Scientist: The surface this nanobody covers is a patch of strands and neighbouring loops on a DUF2513 domain-containing protein from an unclassified Bradyrhizobium.

The target sequence is: MTRNMDTIRTLLLRLEALPIPTGAPFVLIDGNSEGVKVLADEDPRDLTYHLGLLKDKGLITSPGTNNMDSRIRFSGLSWDGYDFLDSVRDDKIWLKTKGAVERAGGFTLDLIIDLAKGFLKKQIENQTGIKL

The starting nanobody is: QVQLQESGGGLVQAGGSLRLSCTTSGLDISRASLSWFRQAPGEEREFVGAIISGEPDPDYADSVKGRFTISRDNAKNTFYLQMNSLKTEDTAVYYCAATTKSTWFLEAEYDYWGQGTQVTVSS

Here is the predicted structure of the unmutated complex.
Amino acid sequence: MTRNMDTIRTLLLRLEALPIPTGAPFVLIDGNSEGVKVLADEDPRDLTYHLGLLKDKGLITSPGTNNMDSRIRFSGLSWDGYDFLDSVRDDKIWLKTKGAVERAGGFTLDLIIDLAKGFLKKQIENQTGIKL
Amino acid sequence: QVQLQESGGGLVQAGGSLRLSCTTSGLDISRASLSWFRQAPGEEREFVGAIISGEPDPDYADSVKGRFTISRDNAKNTFYLQMNSLKTEDTAVYYCAATTKSTWFLEAEYDYWGQGTQVTVSS
Repeated sequence: MTRNMDTIRTLLLRLEALPIPTGAPFVLIDGNSEGVKVLADEDPRDLTYHLGLLKDKGLITSPGTNNMDSRIRFSGLSWDGYDFLDSVRDDKIWLKTKGAVERAGGFTLDLIIDLAKGFLKKQIENQTGIKL
Repeated sequence: QVQLQESGGGLVQAGGSLRLSCTTSGLDISRASLSWFRQAPGEEREFVGAIISGEPDPDYADSVKGRFTISRDNAKNTFYLQMNSLKTEDTAVYYCAATTKSTWFLEAEYDYWGQGTQVTVSS
């Protein structure tokens, strides 16, 4: 399993839309869960791996202590998760961000966020004429 | 055929206690995730609490934590909701639900549901 930033973005979009039952403190999810695995050709093990990365980086809120299984307690996106997702929500911004990261020869989450925010700022300036 | 049947509902005064039972047939509850939900008229169904397969402790909604306790009796294929310190806002139809899937969380993923039992808490 290797880290794939398209998968990270896709999972955050899906998790944002996940219907947590009213009153539930969390749901248990993995790569097989409805709303996590959407396409038939997605590998549930790869999705589970990426859910773990989201938790470890603090992009999602995961209450309590981990059990010995691979399921993740999920209660919502964190502020950092929203900050990342909002920066890369636009497909054109995401494409530009990935291109810049690949040319740099590697990436960190902080670099991705900084690049995406820079491209988003320029896009807003071009669309509105307002200098930010 | 898997069947779940709630019992033990009724009228109780605020501050009182009530125990709901969910009797199951055709299901090995020792390997299932077992949940209680409730729905007041005109409201969305809401989570109350669960025993989740593979998890050490039951989990509860914040609104009932410390007042309600879920337990099970595998020999009787029955699980329970002990409700203490009842409040008028606990008035609802209570449903038991179960699944044998490895993932628990969404109402759509519970395979089996009871018919519901009314709990009414009077002031």

How do they meet?

Colleague: All structures and outcomes here are computed rather than measured. Numbering runs sequentially along each chain, with no antibody scheme. The binder's framework covers the target loop from P21 to P25, while CDR2 and CDR3 reach target F26, V27, L28, E34, R71 and R73.

Scientist: The first step makes I52F, E55Y and P56T in the binder's CDR2. I52 rests against target L28, E55 forms a salt bridge with target R73 near the like-charged D69, and P56 grazes target N67. Does binding go down?

Colleague: Yes, predicted binding falls sharply, and no reliable pose emerges. Added bulk or the lost charge pair could be responsible, but the edits cannot be separated. The start remains the parent sequence.

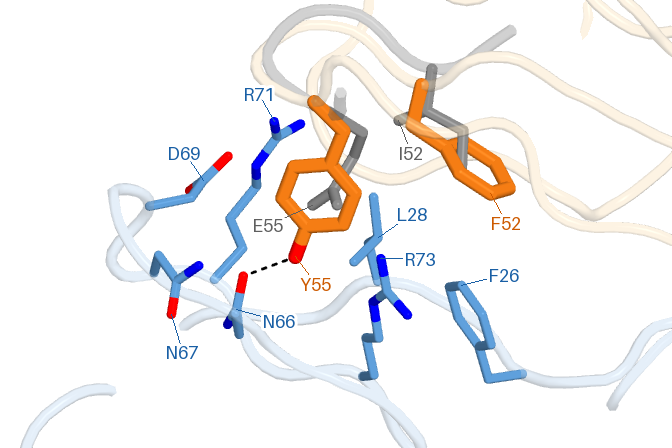
Binder edits E55Y and I52F with target L28, D69 and R73, showing old side chains in gray, new ones in orange and target residues in blue. Here and below, any dashes link polar atoms that lie close in one sampled model; the text goes by what most predictions agree on, which may be fewer bonds.

Scientist: Next are I52V and, in CDR3, W104A. Both old side chains lie against target L28, and W104 also meets target F26. Does the pair cost us anything?

Colleague: No, it gains predicted binding and becomes the parent sequence. V52 only brushes target L28 and R71, while A104 makes a backbone-to-backbone hydrogen bond with target L28. Removing the large ring may let the main chains approach, though neither edit is tested alone.

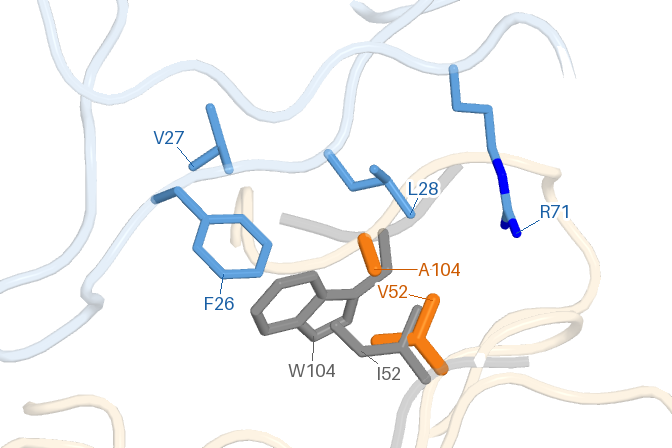
Binder edits W104A and I52V with target F26, L28 and R71.

Scientist: In CDR3, S102 has a backbone hydrogen bond to target R71, and F105 sits against target F26 and V27. Is S102E with F105V stronger, weaker or unchanged?

Colleague: Much weaker in the prediction, with no dependable placement. The new charge or the lost ring could each contribute.

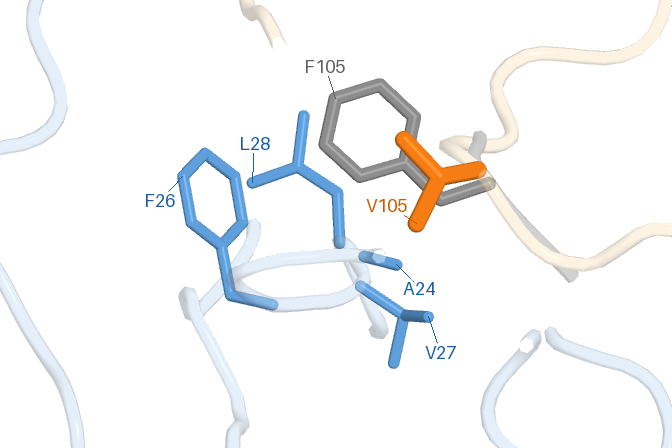
Binder edit F105V with target F26 and V27.

Scientist: Now F105V comes with T103V, where threonine contacts target L28 and I29. What does that do to the strength of the complex?

Colleague: It greatly weakens the modelled complex, leaving the pose uncertain. Suspicion falls on F105V, shared with the previous step, but T103V also trades a hydroxyl for a methyl group.

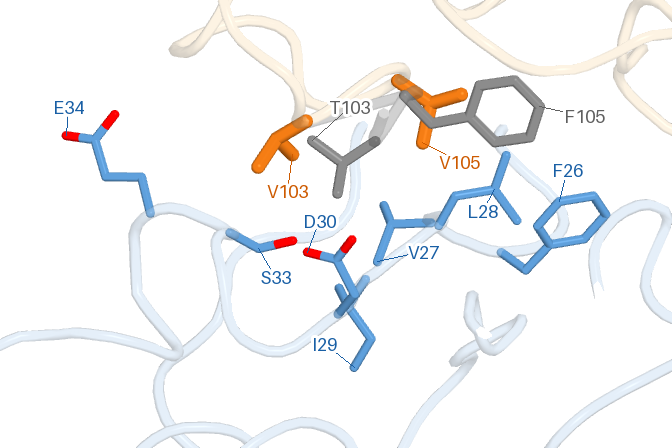
Binder edits T103V and F105V with target F26, V27, L28 and I29.

Scientist: I only have budget for improvements. S102R and T103R replace the serine bonded to target R71 and the threonine against target L28 and I29. Do they qualify?

Colleague: They don't; computed binding drops steeply, without a convincing pose. Two long, positive side chains may crowd this stretch or repel target R71.

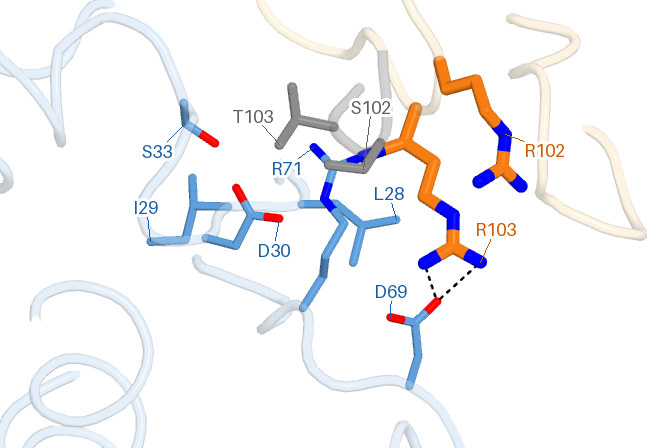
Binder edits S102R and T103R with target L28, I29 and R71.

Scientist: F105T alone removes the ring lying on target F26 and V27. Is it tolerated without loss of affinity?

Colleague: No, much of the predicted affinity is lost, and the binder has no clear placement. A small, polar threonine probably covers these hydrophobic residues poorly.

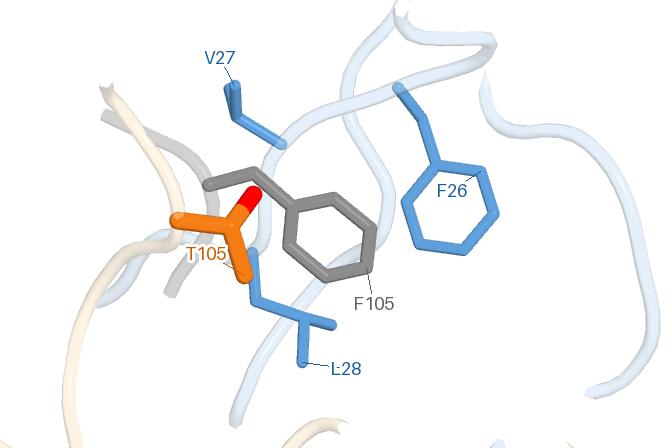
Binder edit F105T with target F26, V27 and L28.

Scientist: In CDR2, S53 makes a backbone hydrogen bond to target R71, which G54 just brushes. After S53A and G54F, does binding fall?

Colleague: Yes, it is predicted to fall a long way, with no trustworthy pose. Glycine permits backbone angles that phenylalanine resists, so the loop may be distorted, although S53A could contribute.

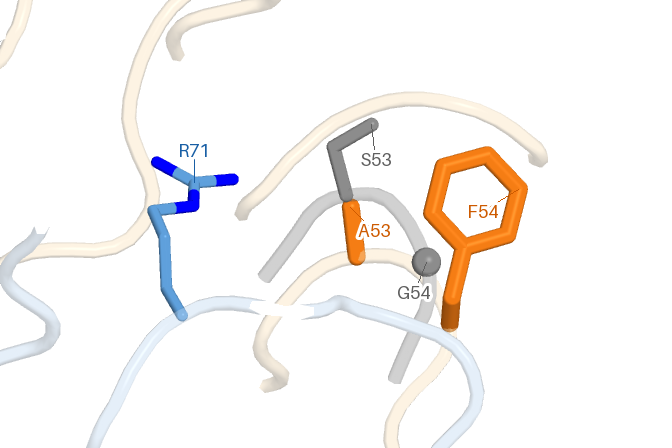
Binder edits S53A and G54F with target R71.

Scientist: This step combines G54D, E55L and F105L. G54 skims target R71, E55 pairs with target R73, and F105 covers target F26 and V27. Is there a cost?

Colleague: Yes, a large loss of modelled binding, and the pose is unresolved. The glycine, salt bridge and ring disappear together, so none can take the blame alone.

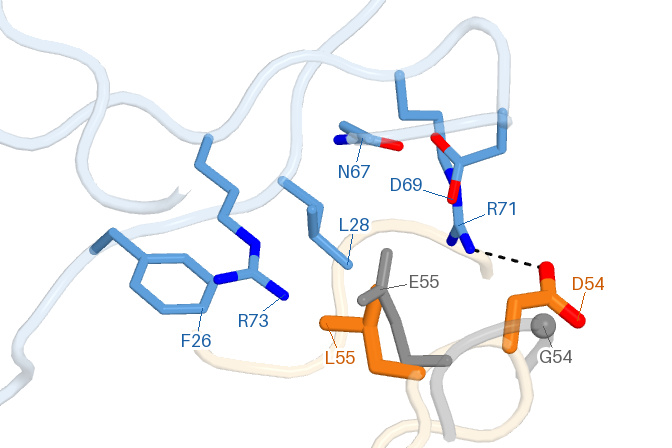
Binder edits G54D and E55L with target D69, R71 and R73.

Scientist: D59E lengthens a CDR2 side chain resting on target F26. Stronger binder, weaker binder or no change?

Colleague: Essentially no change is predicted. E59 still meets target F26, suggesting room for a longer acid. The edit is not carried forward.

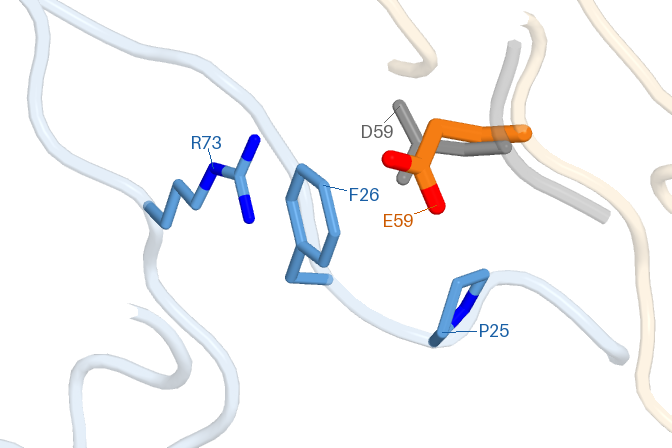
Binder edit D59E with target P25, F26 and R73.

Scientist: What does T103Y, replacing the threonine against target L28 and I29, do to the complex?

Colleague: It weakens it severely in the prediction, and no firm pose remains. Tyrosine also has a hydroxyl, so its size or shape is the likelier problem.

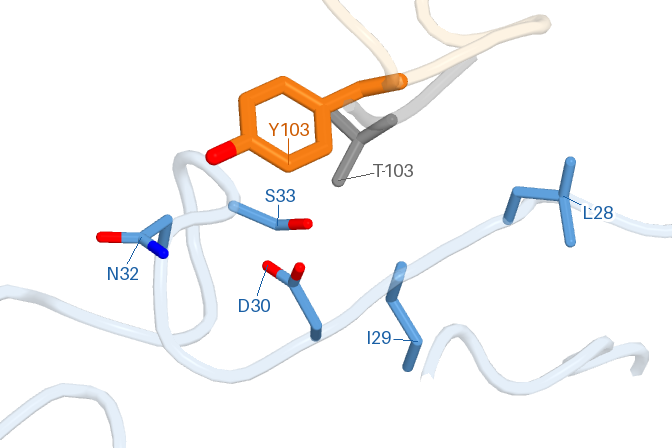
Binder edit T103Y with target L28, I29 and S33.

Scientist: Next come V52I, F105I and A108P. V52 lightly touches target L28 and R71, F105 lies on target F26 and V27, and A108 in CDR3 grazes target E34. Does this set earn a place in the budget?

Colleague: It does; predicted binding rises, and this becomes the parent sequence. The restored I52 meets target F26, I105 keeps contact with target F26 and V27, and P108 still grazes target E34. Binder A104 now also nestles against target L28. Isoleucine may preserve the hydrophobic cover while proline stiffens the loop, but their separate contributions are unknown.

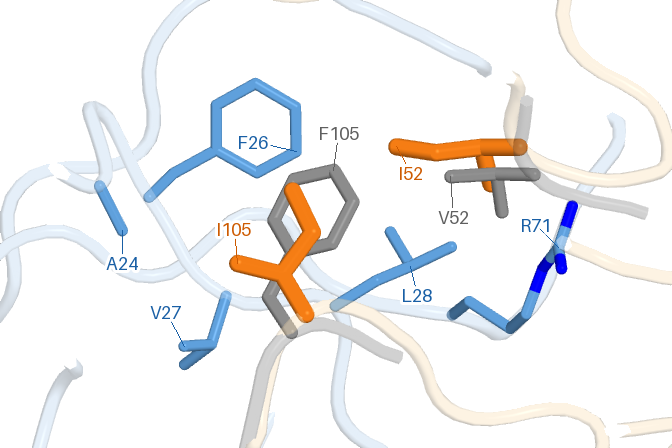
Binder edits F105I and V52I with target F26, V27 and L28.

Scientist: S102 now hydrogen-bonds to target D30 as well as R71. E109 in CDR3 bonds to the backbone of target E34, close to its negative charge. Are S102I and E109H tolerated?

Colleague: No, expected affinity drops heavily, with no reliable pose. Isoleucine cannot make side-chain hydrogen bonds, and lost polar contacts at either position may outweigh any relief of charge repulsion.

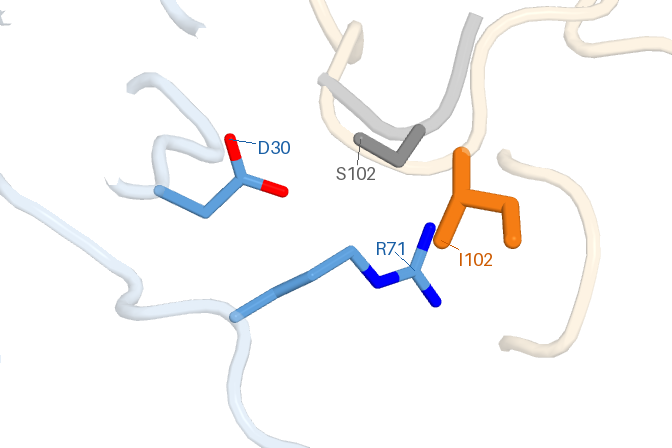
Binder edit S102I, laid onto the earlier design's pose, with target D30 and R71.

Scientist: D59 leans on target F26, and T103 on target L28, I29 and S33. Does binding decline with D59Q and T103F?

Colleague: Yes, computed binding declines steeply, and the placement is uncertain. A ring at 103 echoes T103Y, though removing the charge at 59 may matter too.

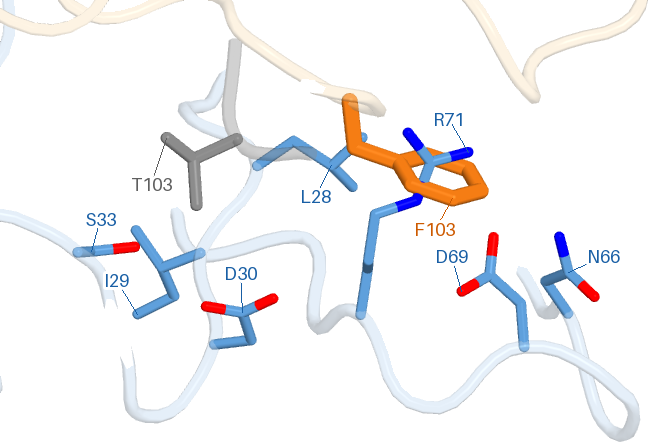
Binder edit T103F, laid onto the earlier design's pose, with target L28, I29 and S33.

Scientist: Does D59K alone, at that same contact with target F26, cost anything?

Colleague: Yes, a great deal of predicted binding, and no clear pose survives. Since glutamate is tolerated, charge reversal is a plausible cause, perhaps through repulsion from target R73.

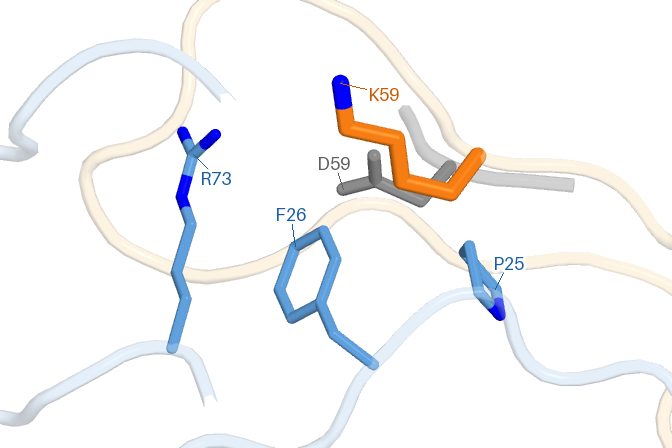
Binder edit D59K with target P25, F26 and R73.

Scientist: Take G54V, L106I and E107D. G54 brushes target R71; in CDR3, L106 contacts target L18 and V27, and E107 contacts target P21. Which bin: stronger, weaker or unchanged?

Colleague: Far weaker, as modelled, with no settled pose. Replacing glycine may again strain CDR2, while altered branching and a shorter acid could loosen CDR3's fit.

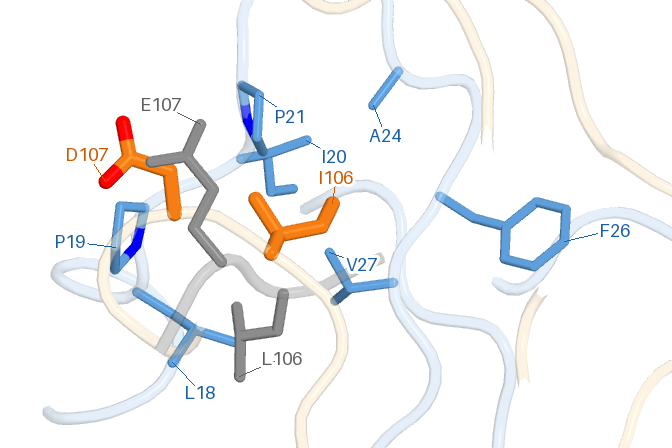
Binder edits L106I and E107D with target L18, P21 and V27.

Scientist: Y110L changes a CDR3 residue with no consistent target contact. What happens to the strength of the complex?

Colleague: The predicted complex strengthens, and this becomes the parent sequence. L110 has no consistent contact either, but binder T103 gains a hydrogen bond to target S33. An indirect effect on loop shape is possible; contacts at 110 don't explain the gain.

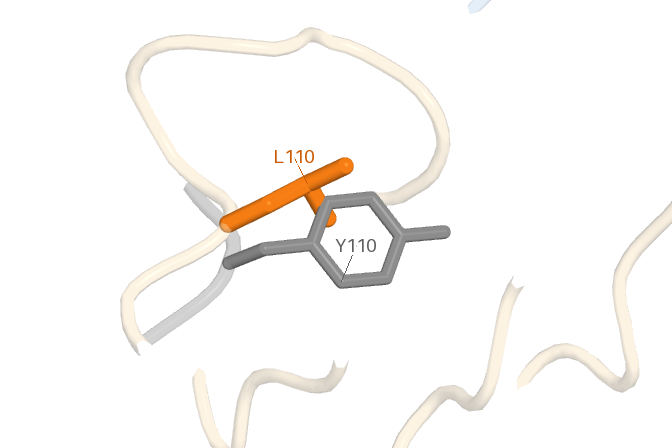
Binder edit Y110L, with no target residue close enough to draw.

Scientist: S53E replaces the serine whose backbone bonds to target R71. Does it qualify as an improvement?

Colleague: It doesn't; predicted binding is about flat, so the parent sequence stays. E53 keeps that bond, plausibly because it needs no particular side chain. The bond from binder T103 to target S33 disappears, suggesting it is not decisive.

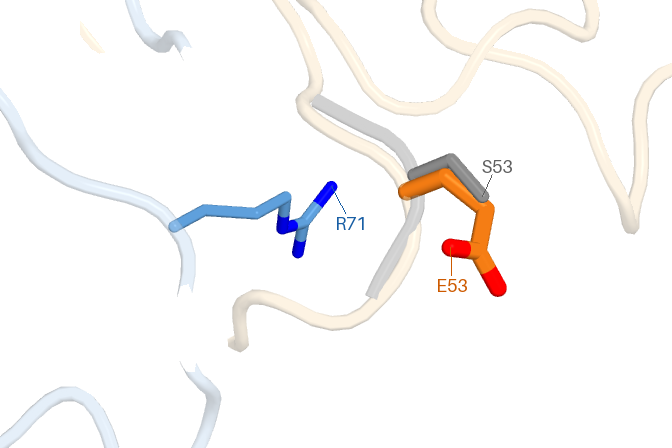
Binder edit S53E with target R71.

Scientist: Now S53E, at that contact with target R71, comes with R31K in CDR1, where arginine has no lasting target contact. Is the pair tolerated?

Colleague: Yes, with expected affinity about unchanged. E53 again bonds to target R71, and K31 makes no lasting contact, as suits a conservative swap outside the interface. Neither edit is kept.

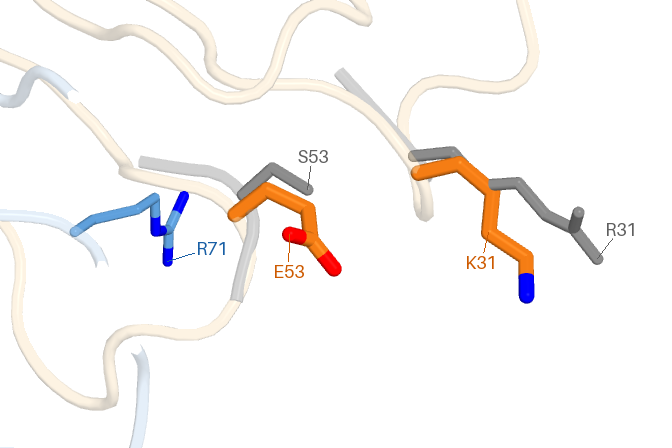
Binder edits S53E and R31K with target R71.

Scientist: Which design is best overall?

Colleague: The one carrying W104A, F105I, A108P and Y110L. Its predicted binding is far better than the start's, and its interface is modelled with confidence.

Its sequence is: QVQLQESGGGLVQAGGSLRLSCTTSGLDISRASLSWFRQAPGEEREFVGAIISGEPDPDYADSVKGRFTISRDNAKNTFYLQMNSLKTEDTAVYYCAATTKSTAILEPELDYWGQGTQVTVSS

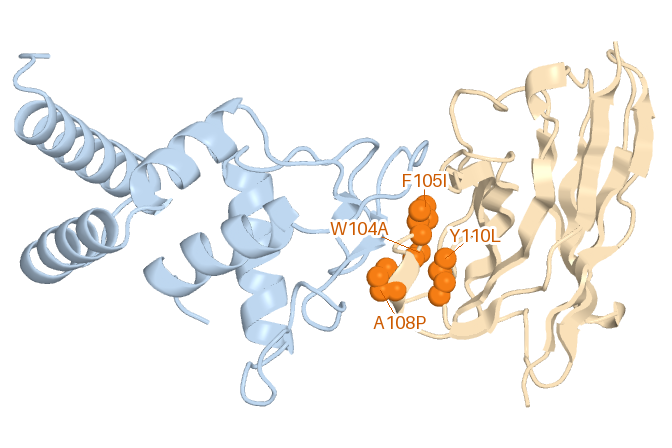
The whole final complex, with the target pale blue, the binder pale orange and side chains that differ from the start as orange spheres.

Scientist: So what does this target want from a binder?

Colleague: The predictions favor a CDR3 lying closely along the target strand. A small A104 pairs its backbone with target L28, hydrophobic I105 and L106 together cover target L18, P19, P21, F26 and V27, and P108 rests on target P19. Small polar S102 and T103 bond to target D30 and S33, while leucine is favored over tyrosine at 110, apparently indirectly.

In CDR2, they favor a hydrophobic I52 and an acid at 59 against target F26, a backbone bond from 53 to target R71, and E55 paired with target R73. Framework F37, E44, E46 and F47 hold the target's P21 to P25 loop, though no edit tests them.

The clearest things the predictions disfavor in the binder are threonine at 105, tyrosine at 103 and lysine at 59. Replacing G54, E55 or S102, or putting valine or leucine at 105, also looks risky, but that evidence comes only from combined edits.